# Fitting a minibinder to a GRAM domain from Thermoplasmata

A phenylalanine sits beside a leucine in a loop of the target, a GRAM domain-containing protein from Thermoplasmata. The site around it combines strands and loops, with hydrophobic side chains among lysines and arginines. Our binder is an 82-residue miniprotein.

Target sequence: MIELEKGERVMLEKSANLRGAHRKVPGTLTITNRKLHFIPFLSHRSVTVCMEDIAGVEFVNGLIKKMKVTTEDREYVFSIREAAHVVSLVKALIGSPQDL

Starting binder sequence: GDDSDLRITVTDKDDKDDKEYDWMVLDPKKDKDGNVTAIIRIVDAPIGTIVEVKASADGYDDLKVEKKQKDDGILKFKIKKN

In silico complex, binder last:
């Protein structure tokens, strides 16, 4: 499923819905010390966002809590439980790429 | 690619402009027969609204269900493998 590189560790794995260009897609978000990896529940096409490519991470409050991840090219919006905690984790991984 | 994903829309059944409501899929699973079961939480729809949930995926029968919105906004559904 997800392949890890040497020194890469899974920090969190959680059900999430990813808002794509056309529609919202349920799947599993895996956060490692190197990347965000999203696997849709029924699709084979995964999405990978390397920590080094992340320009910003925001908590989006609302009826459904969300994490917004911004890269140079686009935005990824994850509906995810405990999104504020997940945002804090990703911010920590970007700011200290060492052993979090 | 995109056509193989689980595709869901949630609309107001009685609205002539098909007003859409926000939602989140919780706990999607495959059962032993390969059918998809899931829980969806529908937000934004006022209590008492009749919402229409359509779900589809390649290799599965289309599903259309109606539900009167309750305070928890929860609907369970099953999409059968064709």
């Amino acid at each position: 499923m997800i392949e890890l590189e040497k020194g890469e560790r899974v920090m969190l794995e959680k059900s999430a819905n990813l808002r794509g260009a056309h529609r919202k897609v349920p799947g599993t978000l895996t956060i490692t010390n190197r990347k965000l990896h999203f696997i849709p529940f029924l699709s084979h096409r995964s999405v990978t966002v390397c920590m080094e490519d992340i320009a910003g991470v925001e908590f989006v409050n609302g009826l459904i809590k969300k994490m917004k991840v911004t890269t140079e090219d686009r935005e990824y919006v994850f509906s995810i439980r405990e999104a504020a905690h997940v945002v804090s984790l990703v911010k920590a991984l970007i700011g200290s790429p060492q052993d979090l | 690619g995109d056509d193989s994903d689980l595709r869901i829309t949630v609309t107001d059944k009685d609205d002539k402009d098909d007003k859409e409501y926000d939602w989140m899929v919780l706990d999607p699973k495959k059962d032993k027969d390969g059918n998809v079961t899931a829980i969806i939480r529908i937000v934004d729809a006022p209590i008492g609204t009749i919402v229409e949930v359509k779900a589809s995926a390649d290799g599965y029968d289309d599903l259309k269900v109606e539900k009167k919105q309750k305070d928890d906004g929860i609907l369970k559904f099953k999409i059968k493998k064709n």

All structures and outcomes here come from prediction, with no affinity measured. Each step makes a change to the template, the best design so far, and is judged against it.

## Step 1: Val43Leu

Val43Leu underperforms the starting design in silico by a wide margin. Binder Val43, in strand 4, rests against target Leu63 and Ile64. Leucine keeps only Ile64, and new contacts elsewhere with target Asn17 and Arg81 do not compensate. Valine's compact, beta-branched shape may fit this strand position better.

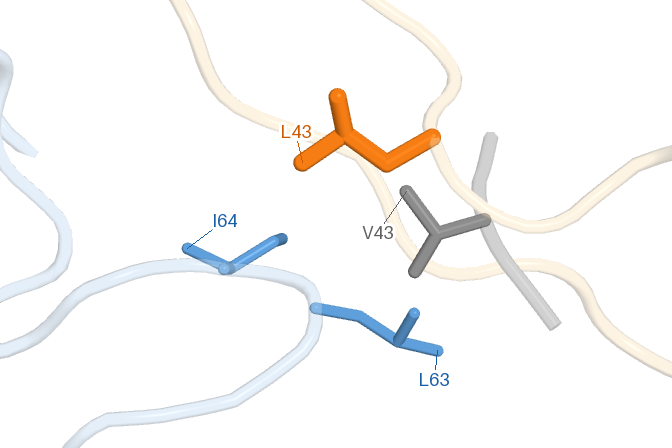
Val43Leu beside target Leu63 and Ile64, with the old side chain gray, the new one orange and target residues blue. In every panel, a dashed line is a polar contact in that particular model; some don't hold up in repeat predictions, and the text doesn't count them.

## Step 2: Val36Trp

Tryptophan at binder position 36, also in strand 4, underperforms in silico. Like valine, it lies against target Phe41 and Leu42. Binder Tyr60 gains contact with Leu42, while binder Asp5 leaves target Val25. The large ring reaches no new partner and may displace its neighbors.

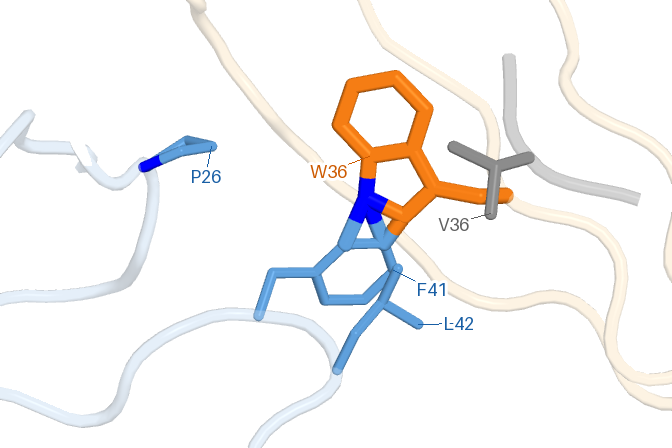
Val36Trp with target Pro26, Phe41 and Leu42.

## Step 3: Arg7Asp

In silico, Arg7Asp underperforms the template. Binder Arg7, in strand 1, lies against target Arg23, bringing like charges together. Aspartate keeps the contact and forms a salt bridge. That looks favorable, so the contacts do not explain the result, though aspartate is generally a poor strand former.

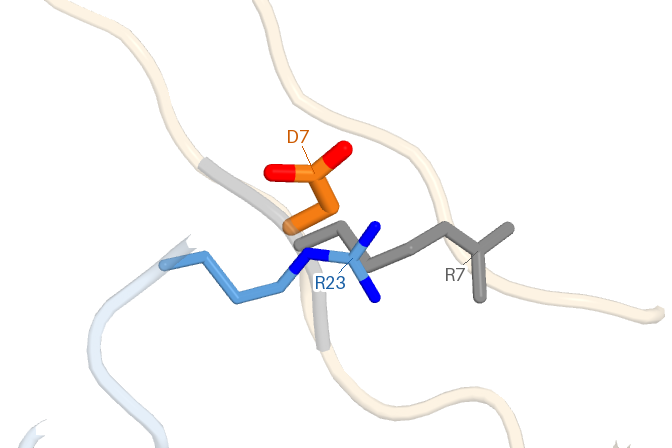
Arg7Asp next to target Arg23.

## Step 4: Asp5Thr

Asp5Thr outperforms the template in silico. In the binder's opening loop, Asp5 touches target Val25 and hydrogen-bonds to target Ser43. Threonine only grazes these and their neighbors, but binder Leu6 gains contact with target Phe41. Removing a charge beside hydrophobic residues may help the loop settle. Thr5 joins the template.

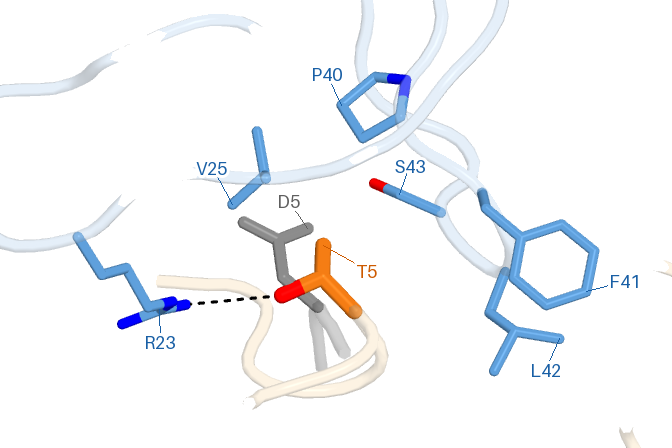
Asp5Thr among target Arg23, Val25, Pro40, Phe41, Leu42 and Ser43.

## Step 5: Met24Ile

With Met24Ile, the design underperforms heavily in silico. Either side chain, projecting from binder strand 2, meets target Ile64, Ser79 and Ile80. Despite gains at target Ser15 and Asn17, binder Asp22 loses its salt bridge to target Lys66, and binder Val43 loses target Leu63. Flexible methionine may fit where branched isoleucine forces a shift.

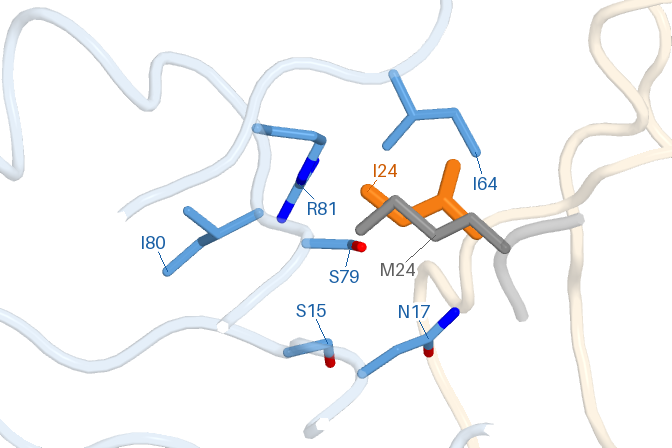
Met24Ile with target Ser15, Asn17, Ile64, Ser79, Ile80 and Arg81.

## Step 6: Val43Met

Val43Met underperforms in silico by a large margin. Methionine retains the binder's contacts with target Leu63 and Ile64, so no missing partner explains this. Like leucine, it is longer than valine and lacks a beta branch, suggesting that shape matters here.

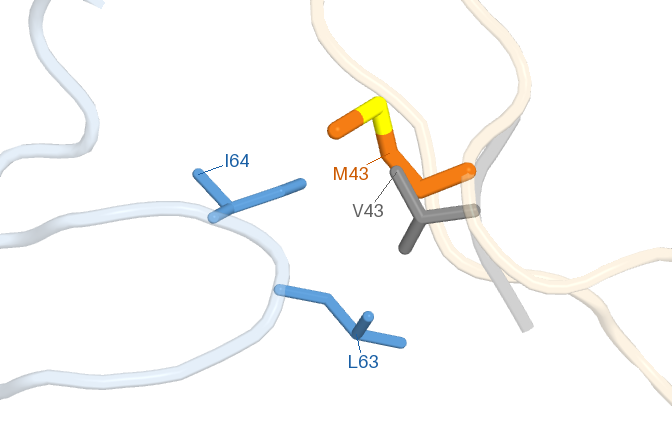
Val43Met beside target Leu63 and Ile64.

## Step 7: Asp3Tyr

Tyrosine at binder position 3 underperforms in silico. In the template, this loop aspartate forms a salt bridge with target Arg23. Tyrosine merely brushes target Ser43, and binder Leu6 loses target Phe41. An acid probably suits these basic surroundings better than a neutral ring.

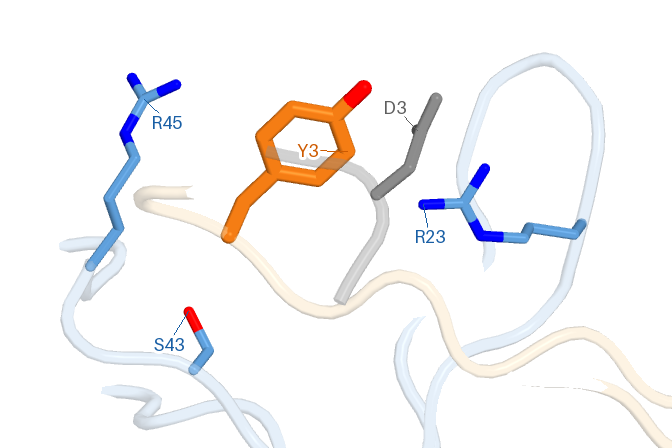
Asp3Tyr near target Arg23, Ser43 and Arg45, with the old binder overlaid on the new pose.

## Step 8: Ser4Ile

Ser4Ile underperforms the template in silico. The binder's loop serine sits lightly against target Phe41, Leu42 and Ser43. Isoleucine presses on Leu42, and binder Asp3 gains bonds to target Ser43 and Arg45, but binder Leu6 loses target Pro26 and Phe41. The added hydrophobic contact seems to cost a more useful one nearby.

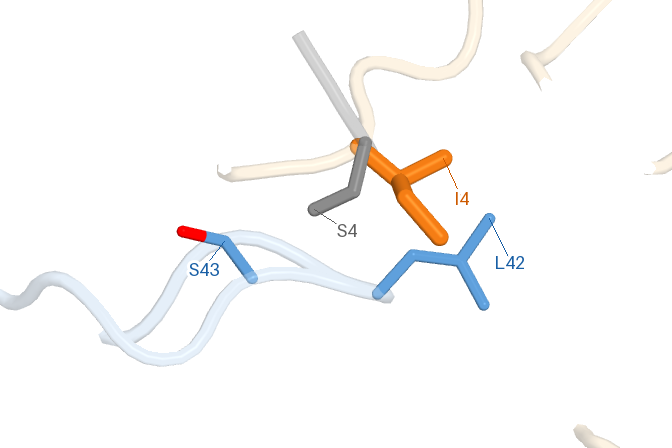
Ser4Ile with target Leu42 and Ser43.

## Step 9: Val43Leu

On the template carrying Thr5, Val43Leu again underperforms sharply in silico. This time the binder's leucine touches both target Leu63 and Ile64. Losing Leu63 therefore cannot be a general explanation, and a preference for valine's shape remains the simpler inference.

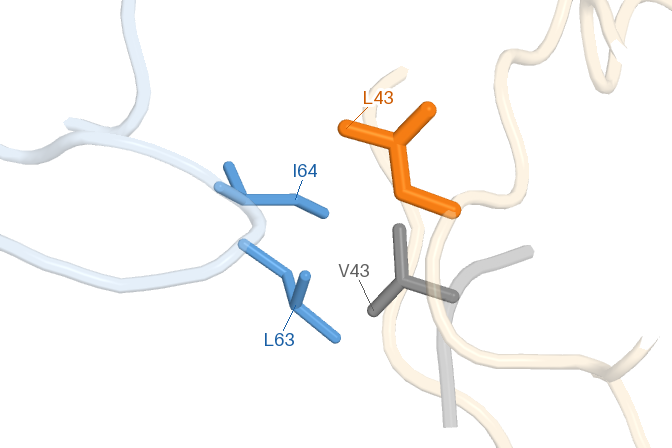
Val43Leu against target Leu63 and Ile64.

## Step 10: Val25Gln

Val25Gln strongly underperforms in silico. Binder Val25, in strand 2, makes a backbone hydrogen bond with target Asn17 and lies against target Pro26. Glutamine preserves both, while binder Met24 trades target Ser79 for Arg81. The contacts explain little, but a polar amide is plausibly a poorer partner for the proline ring.

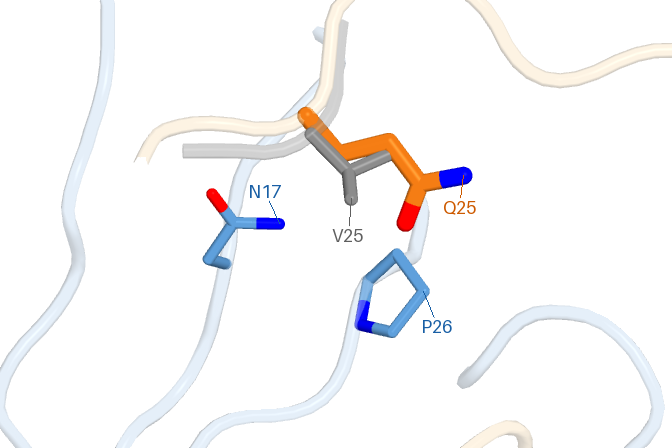
Val25Gln with target Asn17 and Pro26.

## Step 11: Lys30Asn

Lys30Asn performs about as well as the template in silico. Binder Lys30, in strand 3, leans on target Leu42, whereas asparagine only skims Leu42 and Phe41. The binder gains contacts with target Ser15, Ser43 and Arg81 but loses the salt bridge to Lys66. These may balance out, and the template keeps lysine.

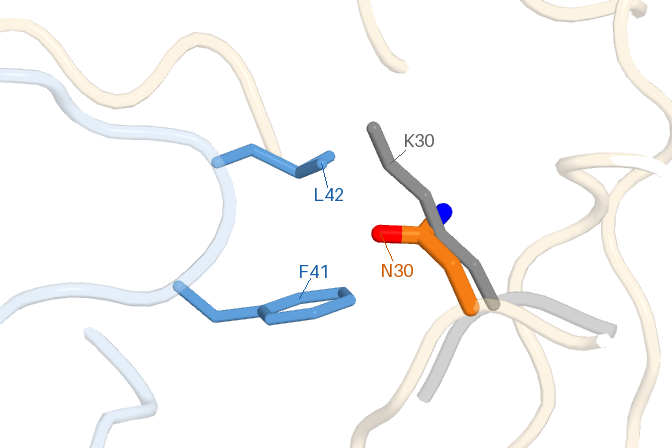
Lys30Asn near target Phe41 and Leu42.

## Step 12: Lys30Asp

Aspartate at the same position underperforms in silico. It has no lasting target contact. Binder Trp23 gains contacts, but binder Pro28 and Val36 both lose target Phe41, and the bridge to target Lys66 breaks again. Since similarly sized asparagine is tolerated, negative charge near this hydrophobic patch is the likelier problem.

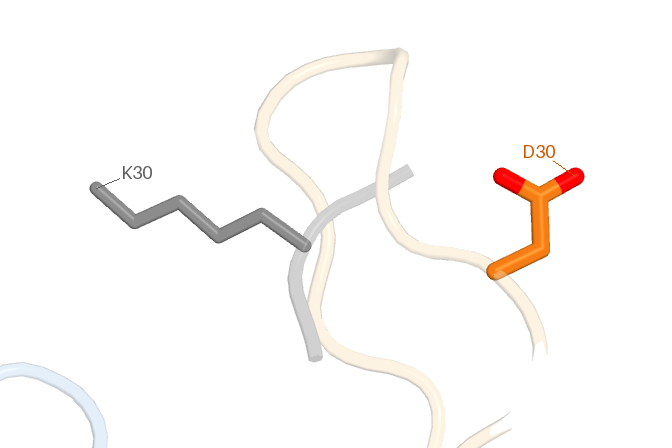
Lys30Asp with the old binder overlaid on the new pose and no target residue near enough to draw.

## Step 13: Arg7Glu

Arg7Glu outperforms the template in silico. Glutamate keeps the binder's contact with target Arg23 and adds a salt bridge. Binder Asp3 also gains hydrogen bonds to target Ser43 and the His44 backbone, and a salt bridge to Arg45.

Aspartate bridged to Arg23 too, so charge alone is an incomplete explanation. Glutamate's longer reach and greater strand propensity may matter, although aspartate was tried before Thr5 was present. Glu7 is carried forward alongside Thr5.

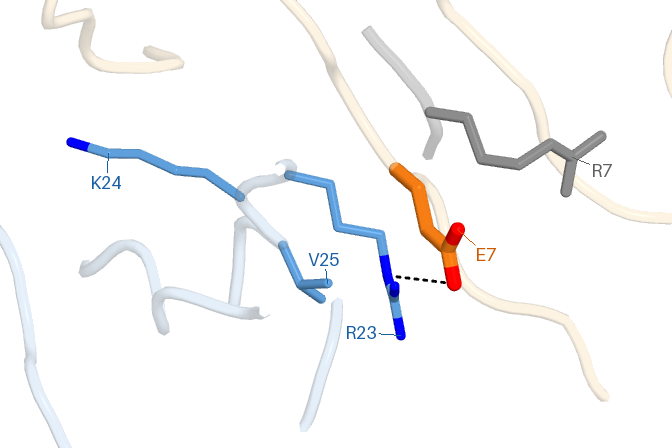
Arg7Glu with target Arg23, Lys24 and Val25.

## Step 14: Thr9Ile

In silico, Thr9Ile is roughly level with the template. Threonine, in binder strand 1, makes glancing contact with target His22 and Arg23, while isoleucine sits more firmly on Arg23. Extra hydrophobic contact seems to offer little at this polar spot, and Thr9 stays.

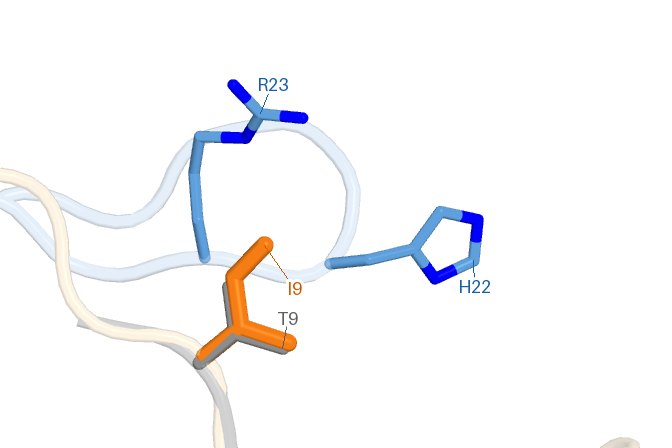
Thr9Ile beside target His22 and Arg23.

## Step 15: Leu6Ser

Leu6Ser underperforms severely in silico. From the binder's opening loop, Leu6 reaches target Pro26 and Phe41, whereas serine touches Leu42 instead. Binder Ile8 picks up Pro26, but binder Asp3 loses its hydrogen bonds to target Ser43 and His44, and binder Ser4 its backbone bond to Leu42. Leucine probably anchors the loop.

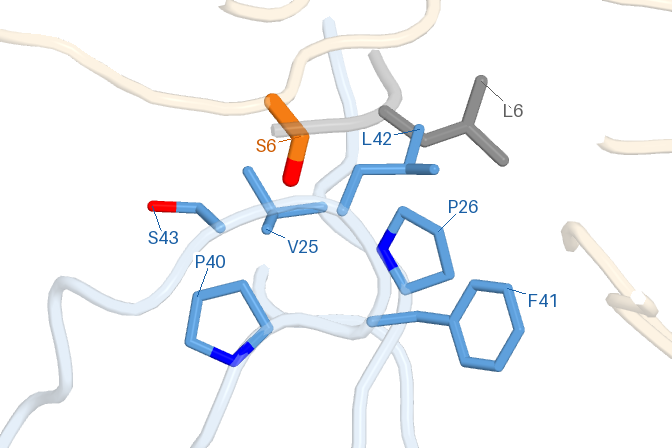
Leu6Ser among target Val25, Pro26, Pro40, Phe41, Leu42 and Ser43.

## Step 16: Arg41Tyr

The Arg41Tyr design underperforms greatly in silico. Binder Arg41, in strand 4, only grazes target Ile64 in this template, and tyrosine makes no stable contact. Elsewhere, binder Ser4 and Ile8 lose backbone hydrogen bonds to target Ser43 and Lys24, respectively, and binder Trp23 leaves target Arg23. The effect appears indirect, perhaps through the binder's fold or placement.

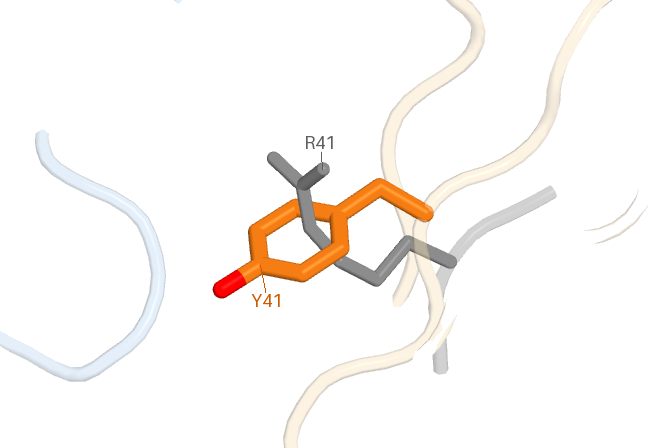
Arg41Tyr, with no target residue close enough to show.

## Step 17: Asp22Leu

Asp22Leu underperforms in silico, and by a long way. Binder Asp22, in strand 2, forms salt bridges with target Lys24 and Lys66 and touches Ile64. Leucine exchanges these for contact with target Leu63, and the binder's opening loop loses contacts with target Val25, Pro26 and Ser43. Pairing with the lysines likely helps position the whole binder.

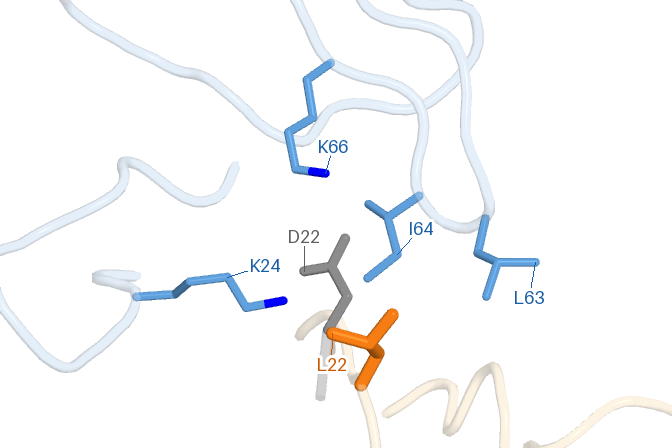
Asp22Leu with target Lys24, Leu63, Ile64 and Lys66.

## Step 18: Leu26Ile

Isoleucine at binder position 26, in strand 2, underperforms in silico. Leucine's faint contact with target Arg81 disappears, and binder Val25 no longer rests against target Asn17. Moving the branch closer to the backbone may disturb the neighboring residue's fit.

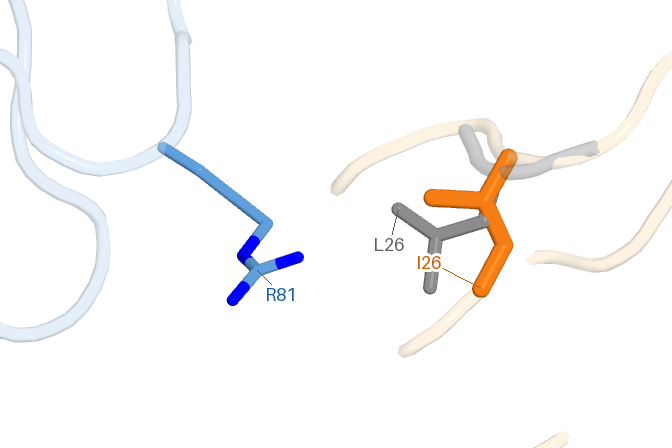
Leu26Ile near target Arg81.

## Step 19: Leu6Ile

Leu6Ile underperforms the template in silico. Isoleucine keeps target Phe41 but trades Pro26 for Leu42. Binder Pro28 also loses Pro26, and binder Val25 loses its packing against target Asn17. The setback is smaller than with serine, suggesting that hydrophobic bulk helps but leucine's shape best reaches Pro26.

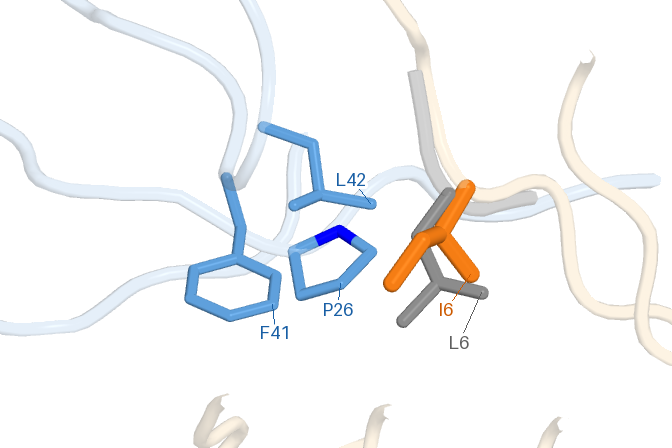
Leu6Ile with target Pro26, Phe41 and Leu42.

## The resulting design

The best design carries Asp5Thr and Arg7Glu. It far outperforms the starting binder in silico, and its interface is predicted with confidence.

Final binder sequence: GDDSTLEITVTDKDDKDDKEYDWMVLDPKKDKDGNVTAIIRIVDAPIGTIVEVKASADGYDDLKVEKKQKDDGILKFKIKKN

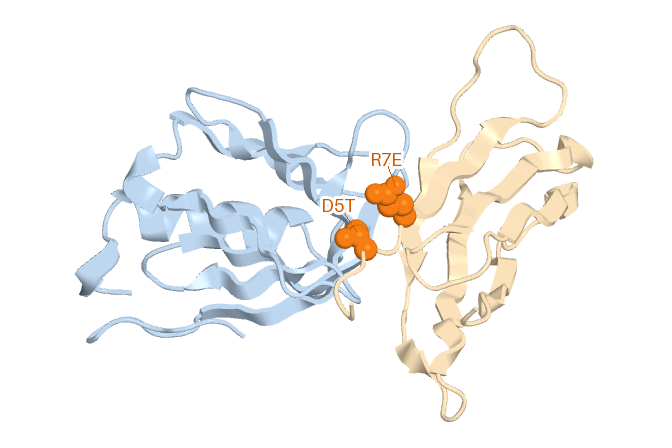
The final complex, with the target pale blue, the binder pale orange and the changed side chains, Thr5 and Glu7, as orange spheres.

## What this target wants from a binder

The predictions favor closely fitted hydrophobic side chains on two patches. Target Pro26, Phe41 and Leu42 are covered by binder Leu6, Val25, Pro28 and Val36. At the other patch, binder Val43 meets target Leu63 and Ile64, while flexible Met24 reaches Ile64 and Ser79.

They also favor acids facing the target's basic residues: binder Asp22 at Lys24 and Lys66, Glu7 at Arg23, and Asp3 at Arg45. Neutral threonine suits binder position 5, where it ends up against target Val25. Backbone hydrogen bonds complete the modelled interface, joining binder Ser4 to target Leu42 and Ser43, Ile8 and Trp23 to Lys24, and Val25 to Asn17.

In the binder, the predictions argue against added bulk at positions 4, 36 and 43, polar replacements at 6 and 25, isoleucine at 6, 24 and 26, and aspartate at 5, 7 and 30. They favor keeping the acids at 3 and 22, and Arg41 despite its scant contact. Positions 9 and 30 tolerate some variation. Throughout, a new contact is best judged by what happens to the rest of the interface when it forms.